Designing a minibinder against a RelE family toxin

The target is a type II toxin-antitoxin system RelE family toxin from the Bacillus cereus group.

Target sequence: MNYEQFLNQQLKPHNVKVKFGQNALRDLKDYDKRTREIIITLLLKRGQSGPLIKPEGIGEPLHGNLKGFTKIKYKNLNLRIVYRPLKDGMILMAVIAVGPRDREKVYNLAVKRLTGFQHEMQKQA

Starting binder sequence: DDDDLAELAATLITIFGDDDDGDEELFDELRKIFKKGSEEKLKKFLKDYGIDDDDIATFISLIFFFKSQQ

Co-folded model of the target and the binder:
């Protein structure tokens, strides 16, 4: 069972699904095993806690080119997970980037990925 | 293997408890549980640590899943 299948199994009672963009999957592969485990744990906790942007969920909104996106922080590793919550009967946590916050790196990656990411997510039913 | 699972469990506890980096006493207790313990001993430890029942269930699911990826 892969990470998406596990997350979606655990989040089904919460009416939440997770989908990784192809570039976000590559981000995961570049991390070591323990960091990937942390990323999966953070996504699971966010999905259980309310993945929508405030006030409907707990997500702090991002601005500018990333309007409609939010992030999960893990302070111990300077880590950010950037996702777009989409509500259509259920909530989709569509992950666009995982990376360090340093020098806005993860946010710049997310912006560069926007067009391709939108096409990937349009294939979602 | 048992030490890796104990380290993973200690990491997950800091995430669920919003604690600072791991405590050596926490890690040592988790090592004992993974060497000679059971799922029931782990659940009791987490409950005594102050983690609520829903988070305990999530924690156990994560441990089994990540163990299965070995």

All structures and binding outcomes here are computed predictions, not measurements.

With the starting binder as the template, the design to beat, what does Asp4Leu + Phe66Tyr do? Predicted affinity decreases sharply, and the binder cannot be placed reliably. Leucine cannot make Asp4's salt bridge to target Arg34, while tyrosine adds a hydroxyl where Phe66 lay against target Glu37 and Ile40. Either could be responsible.

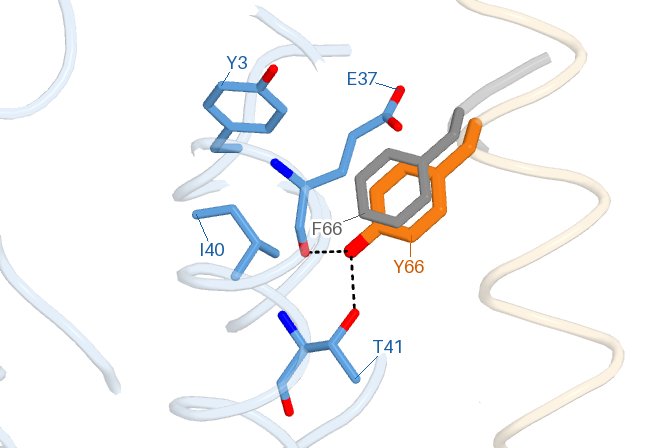
Phe66Tyr beside target Tyr3, Glu37, Ile40 and Thr41, with the old side chain gray, the new one orange and target residues blue. These views use one predicted model apiece and draw its polar contacts as dashes; the text follows the consensus of the predictions, so the two can differ.

How does the loop pair Asp19Glu + Asp21Lys fare? It is expected to give a stronger binder and becomes the template. Neither new side chain holds a lasting contact, and Asp21 only grazed target Asn76. Between them, however, binder Asp20 gains a backbone hydrogen bond to Asn76, so the loop may sit more favorably.

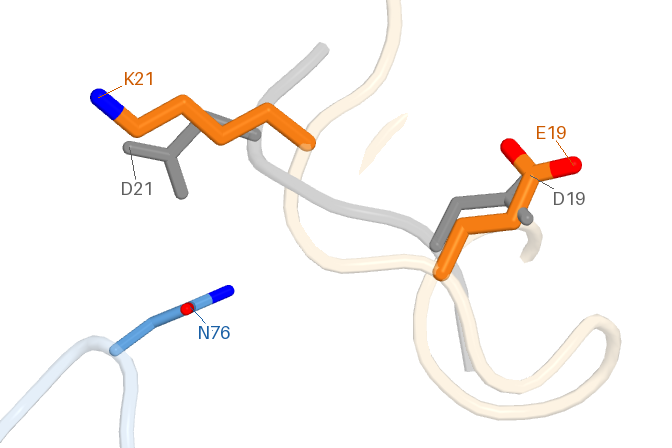
Asp19Glu and Asp21Lys near target Asn76.

What follows from Leu8Arg + Phe66Ile + Gln69Val? The variant is less likely to bind, by the model. In the first helix, Arg8 forms a salt bridge with target Glu37 but brings its positive charge close to target Lys33. In the fourth, Ile66 no longer reaches target Ile40, and Val69 loses glutamine's hydrogen bond to the target's Met1 backbone. The new salt bridge apparently cannot repay these costs.

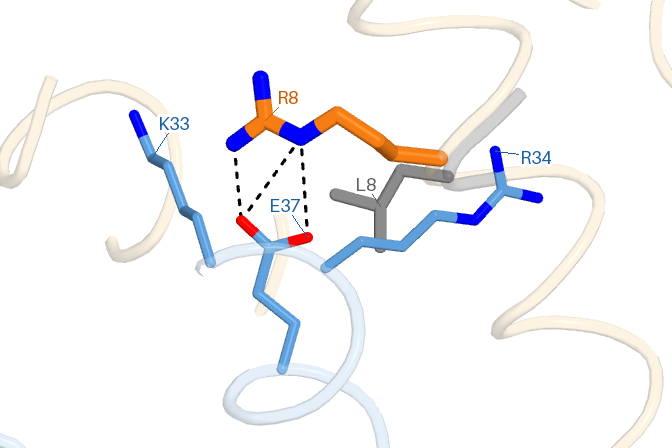
Leu8Arg with target Lys33, Arg34 and Glu37.

What is the effect of Asp20Trp + Thr58Ile + Phe65His? A much weaker binder is expected. Trp20 gives up the salt bridge to target Lys75 and the bond to Asn76. Ile58 still touches target Leu44 but cannot hydrogen-bond to Gln48. Phe65 covered target Met1, Tyr3 and Phe6, whereas the smaller, more polar histidine reaches only Phe6. Each substitution removes something, so none can be singled out.

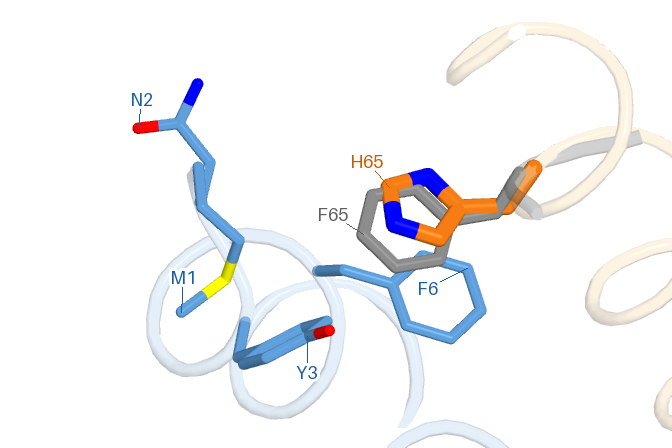
Phe65His with target Met1, Asn2, Tyr3 and Phe6.

Where does Thr58His + Ser61Gly leave the binder? Predicted affinity decreases. His58 keeps threonine's contacts with target Leu44 and Gln48 and adds hydrogen bonds to target Gln10 and His14, but binder Asp20 loses its bond to Asn76. Position 61 only brushes the target before and after, though glycine may destabilize the fourth helix.

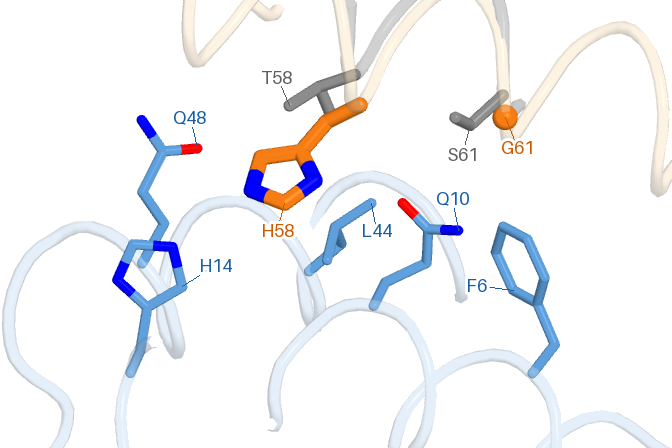
Thr58His and Ser61Gly with target Phe6, Gln10, His14, Leu44 and Gln48.

And what of Ala10His + Leu12Ile + Thr58His? This too is expected to be a weaker binder. His58 again bonds to target Gln10 and His14, Ile12 meets target Thr41 as leucine did, and binder position 10 stays out of contact. The Asp20 bond to target Asn76 disappears again, but the contacts do not clearly explain the decline.

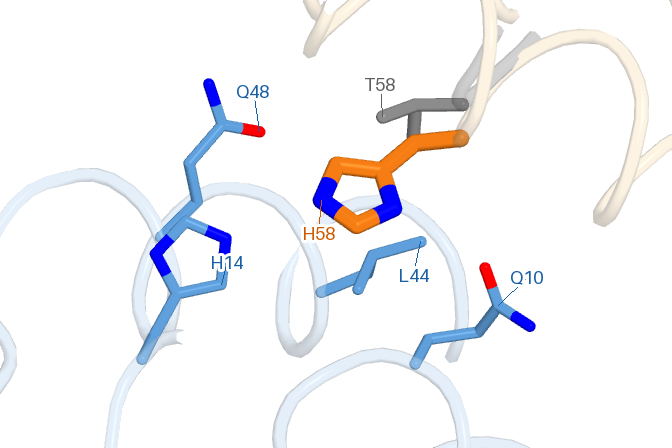
Thr58His with target Gln10, His14, Leu44 and Gln48.

How does the model respond to Thr11Val + Phe65Leu? It finds binding far less likely. Val11 preserves the contact with target Ile38. Leu65 still meets target Tyr3 and Phe6 but falls short of Met1, and binder Asp20 loses hold of Lys75 and Asn76. This patch may need a broad aromatic ring, though the trial does not isolate it.

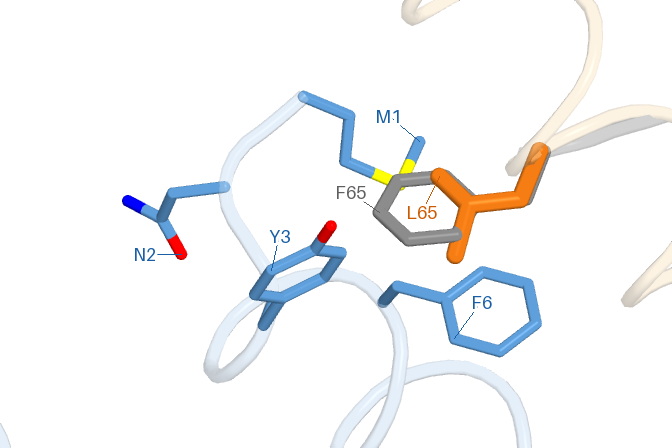
Phe65Leu with target Met1, Asn2, Tyr3 and Phe6.

What happens with Leu8Arg + Phe16Tyr + Phe65Gln? Predicted affinity falls steeply, leaving no trustworthy arrangement of the complex. In the template, Leu8 rests on target Arg34 and Glu37, Phe16 on Thr41, and Phe65 on Met1, Tyr3 and Phe6. All these binder positions become more polar, which plausibly makes them harder to bury.

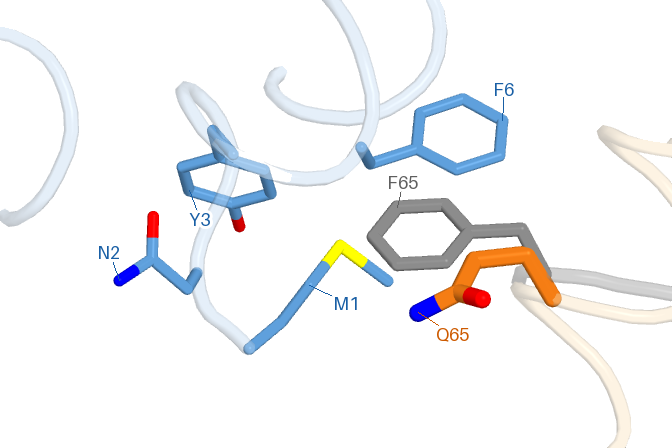
Phe65Gln with target Met1, Asn2, Tyr3 and Phe6.

What does the next trial, Phe27Leu + Asp55Ser + Thr58His, bring? Predicted affinity increases, and this becomes the template. Ser55 hydrogen-bonds to target Gln48, where the template's aspartate had no lasting contact, while His58 bonds to target Gln10 and His14. Position 27, in the second helix, stays off the interface, and binder Glu7 lets go of Arg34. Since His58 also appeared in less favorable variants, its value probably depends on its company, perhaps on Ser55 and on Asp20 keeping its bond this time.

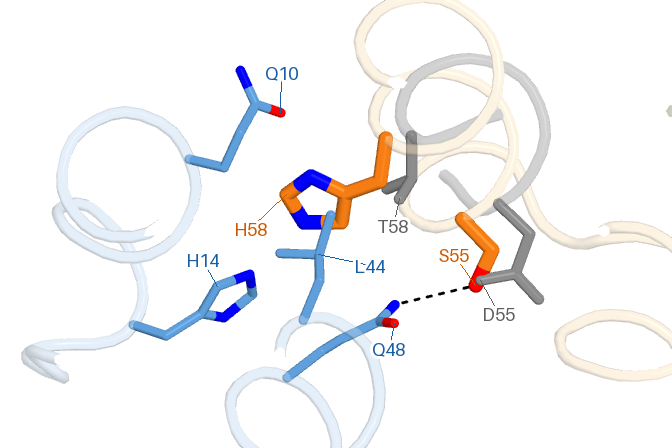
Thr58His and Asp55Ser with target Gln10, His14, Leu44 and Gln48.

How does Asp1Ser + Thr11Ile + Thr14Asn compare? Predicted affinity is about the same, so the template stays. Binder position 1 makes no contact, Ile11 still meets target Ile38, and Asn14 drops threonine's hydrogen bond to target Tyr74. Binder Asp4 loses its salt bridges to Lys33 and Arg34 while Glu7 regains Arg34, which may partly compensate.

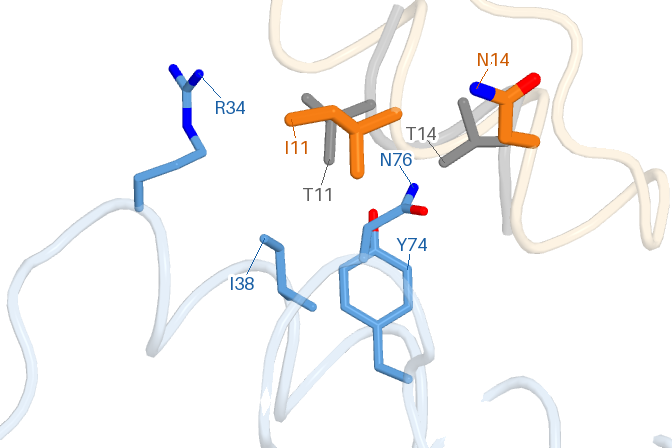
Thr11Ile and Thr14Asn with target Arg34, Ile38, Tyr74 and Asn76.

What comes of Ile15Met + Phe65Asp + Phe66Trp? A far weaker binder is expected, with no dependable binding geometry. Ile15 nestled among target Thr41, Leu42, Lys45 and Tyr74, and methionine is longer and more flexible. Asp65 would put a charge on the hydrophobic patch around target Phe6, and Trp66 would add bulk by Ile40. Any of these could disrupt the fit.

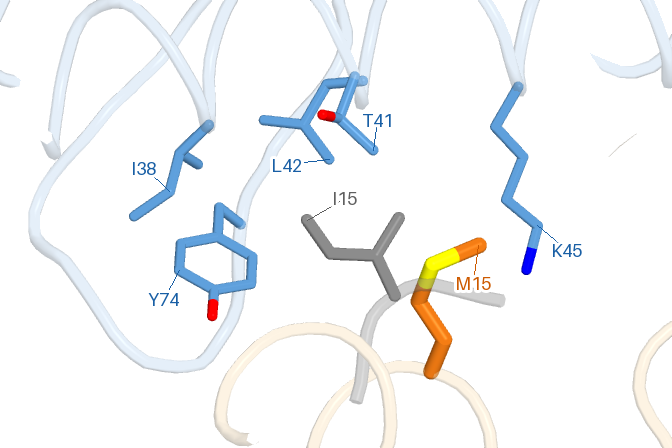
Ile15Met laid onto the template's pose, with target Ile38, Thr41, Leu42, Lys45 and Tyr74.

What about Asp4Glu + Leu8Gln? The model makes this variant less likely to bind. Glu4 keeps aspartate's charge yet loses its salt bridges to target Lys33 and Arg34, suggesting that length matters too. Gln8 trades leucine's packing against target Arg34 and Glu37 for a hydrogen bond to Glu37, which may be a poor exchange where water competes.

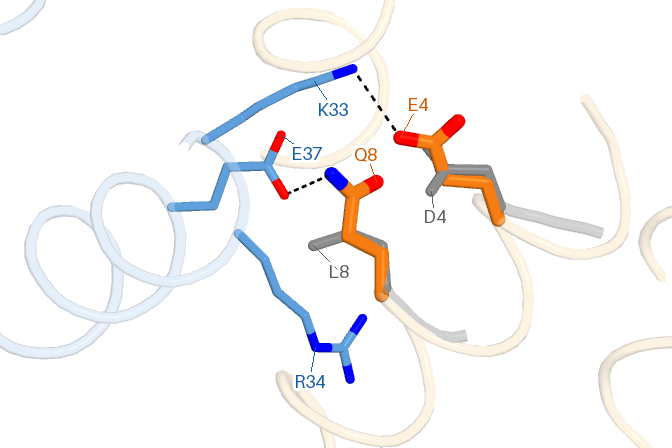
Leu8Gln and Asp4Glu with target Lys33, Arg34 and Glu37.

What results from Leu5Met + Asp28Asn + Phe59Ile? The variant is expected to be a stronger binder and takes over as the template. None of these positions holds the target, before or after. Binder Phe16 gains contact with target Leu44 and a backbone hydrogen bond to Lys45, while Ile15 loses its bond to Lys45 and Thr14 its bond to Tyr74. The helices may have settled differently, but the contacts leave the cause open.

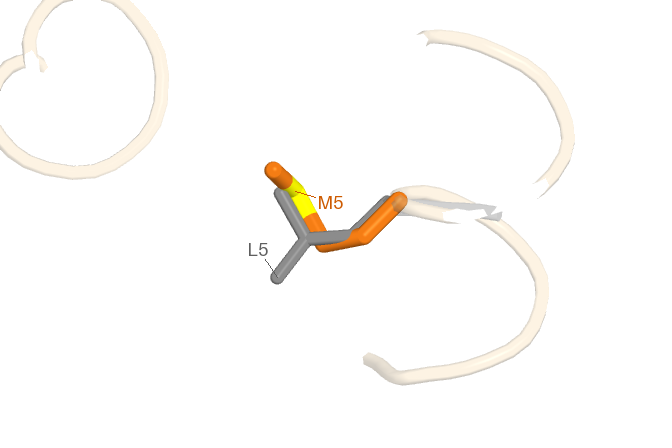
Leu5Met, with no target residue close enough to be drawn.

How does Asp18Gly + Leu62Met turn out? Predicted affinity decreases. Met62 touches target Phe6, Thr41 and Leu44 just as leucine did. Gly18 removes a salt bridge to target Lys45, and the backbone bonds from binder Phe16 to Lys45 and from Asp20 to Asn76 go too. A looser loop is a plausible cause, though methionine may contribute.

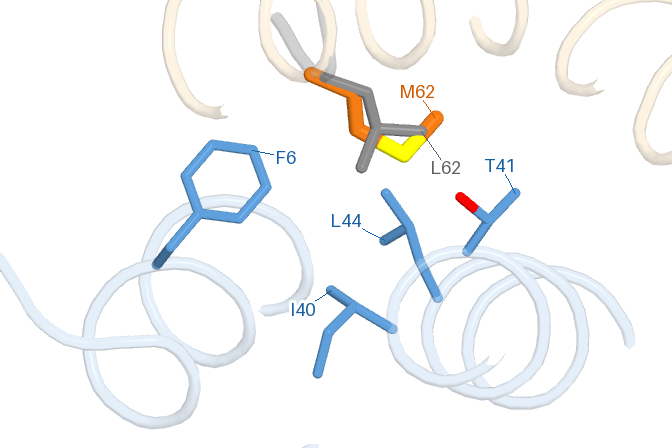
Leu62Met with target Phe6, Ile40, Thr41 and Leu44.

What is the outcome of Phe16Leu + Phe65Leu + Phe66Met? Binding becomes much less likely in the model, which settles on no credible complex. The binder's rings covered target Thr41, Leu44 and Lys45 from position 16, the amino-terminal patch from 65, and Glu37 and Ile40 from 66. All the replacements are hydrophobic, so size and shape probably matter as well.

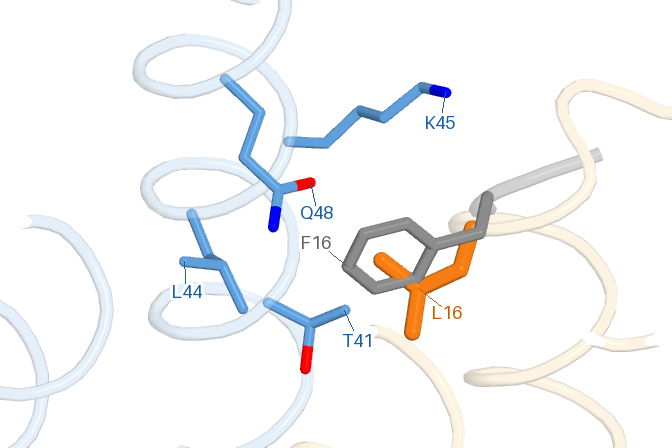
Phe16Leu with target Thr41, Leu44, Lys45 and Gln48.

Where does Phe66Asn + Gln69Met lead? Predicted affinity drops a long way. The small, polar Asn66 keeps contact with target Glu37 but leaves Ile40 uncovered. Met69 only skims target Met1, losing the hydrogen bond to its backbone, and binder Asp4 loses its salt bridge to Arg34.

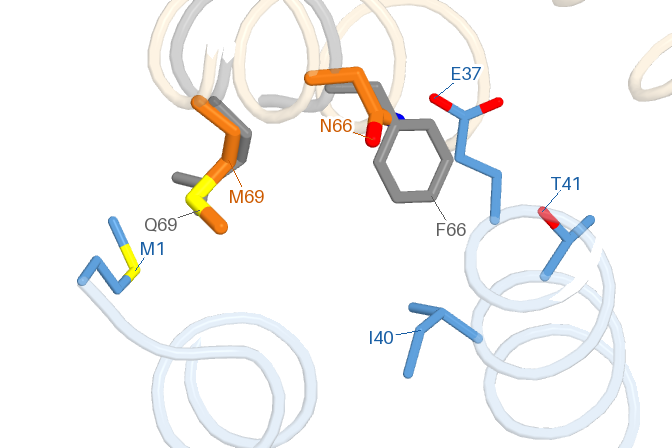
Phe66Asn and Gln69Met with target Met1, Glu37, Ile40 and Thr41.

What does Leu12Ile + Lys47Arg + Gln69Met change? Predicted affinity is essentially unchanged, and the template stands. Ile12 keeps the contact with target Thr41, and position 47, in the third helix, is off the interface. Met69 swaps the bond to target Met1 for contact with Tyr3. That methionine is tolerated here suggests Phe66Asn did most of the damage in the previous trial.

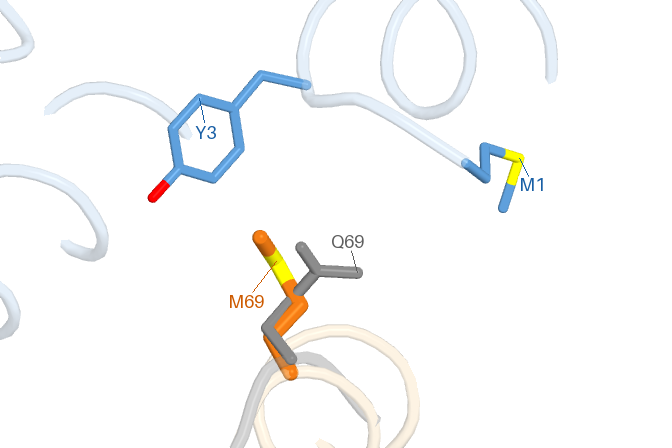
Gln69Met with target Met1 and Tyr3.

How does Ile33Ala + Phe45Val + Gln69Met do? A weaker binder is expected. Met69 again lies against target Tyr3. Binder positions 33 and 45 make no lasting target contact, yet binder Asp18 loses its salt bridge to target Lys45 and Asp20 its bond to Asn76. Shrinking these hydrophobic residues in the second and third helices may weaken the core that supports the loop.

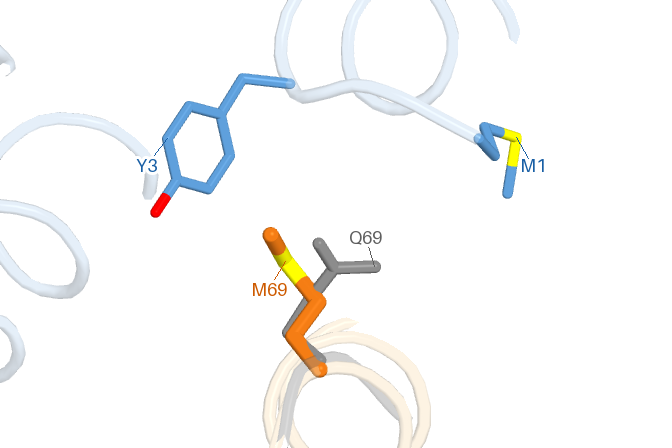
Gln69Met beside target Met1 and Tyr3.

What does Asp20Asn + His58Gln + Phe66Met yield? By the model, it is far less likely to bind. Neutral Asn20 holds neither target Lys75 nor Asn76. Gln58 bonds to target Gln48 but abandons Gln10, His14 and Leu44. Met66 keeps phenylalanine's partners, although binder Ile15 and Phe16 lose some packing. The losses are too scattered to assign to one substitution.

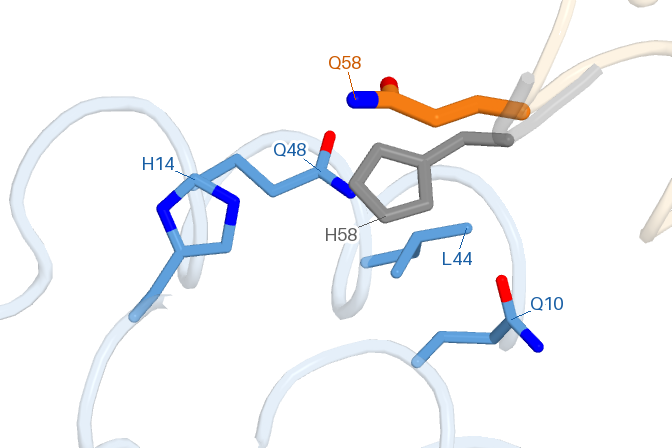
His58Gln with target Gln10, His14, Leu44 and Gln48.

The best design overall carries Leu5Met + Asp19Glu + Asp21Lys + Phe27Leu + Asp28Asn + Asp55Ser + Thr58His + Phe59Ile. It is expected to be a much stronger binder than the starting design, and its interface is predicted with confidence.

Final binder sequence: DDDDMAELAATLITIFGDEDKGDEELLNELRKIFKKGSEEKLKKFLKDYGIDDDSIAHIISLIFFFKSQQ

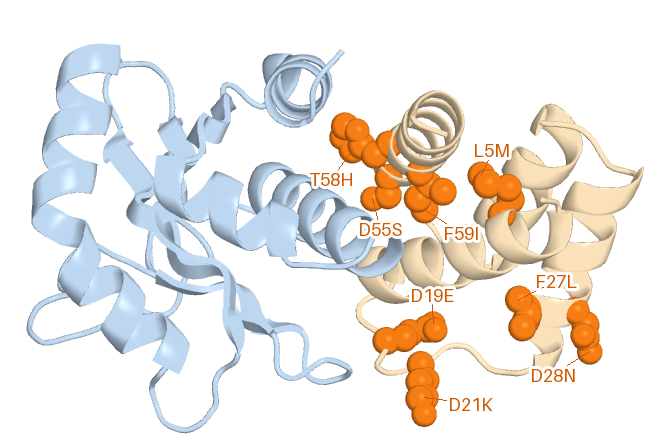
The whole final complex, with the target pale blue, the binder pale orange and side chains that differ from the start as orange spheres.

The predictions favor a hydrophobic center supplied by the binder's first and fourth helices. Leu8, Leu12, Ile15, Phe16 and Leu62 cover the target helix from Arg34 to Lys45, with Phe65 against target Met1, Tyr3 and Phe6, and Phe66 against Glu37 and Ile40. Every variant replacing Phe65 or Phe66 has lower predicted affinity, although each carries other substitutions too. Positions 11, 12 and 69 appear more forgiving, accepting isoleucine, isoleucine and methionine respectively.

Around that center, the predictions favor aspartates at binder positions 4, 18 and 20, facing target Arg34, Lys45 and Lys75. They also favor the design with Ser55 and His58 together, hydrogen-bonding to target Gln48, Gln10 and His14. They disfavor variants that make position 8 polar or positive, replace the phenylalanines at the interface, strip charge from positions 18 or 20, or shrink binder Ile33 and Phe45 together.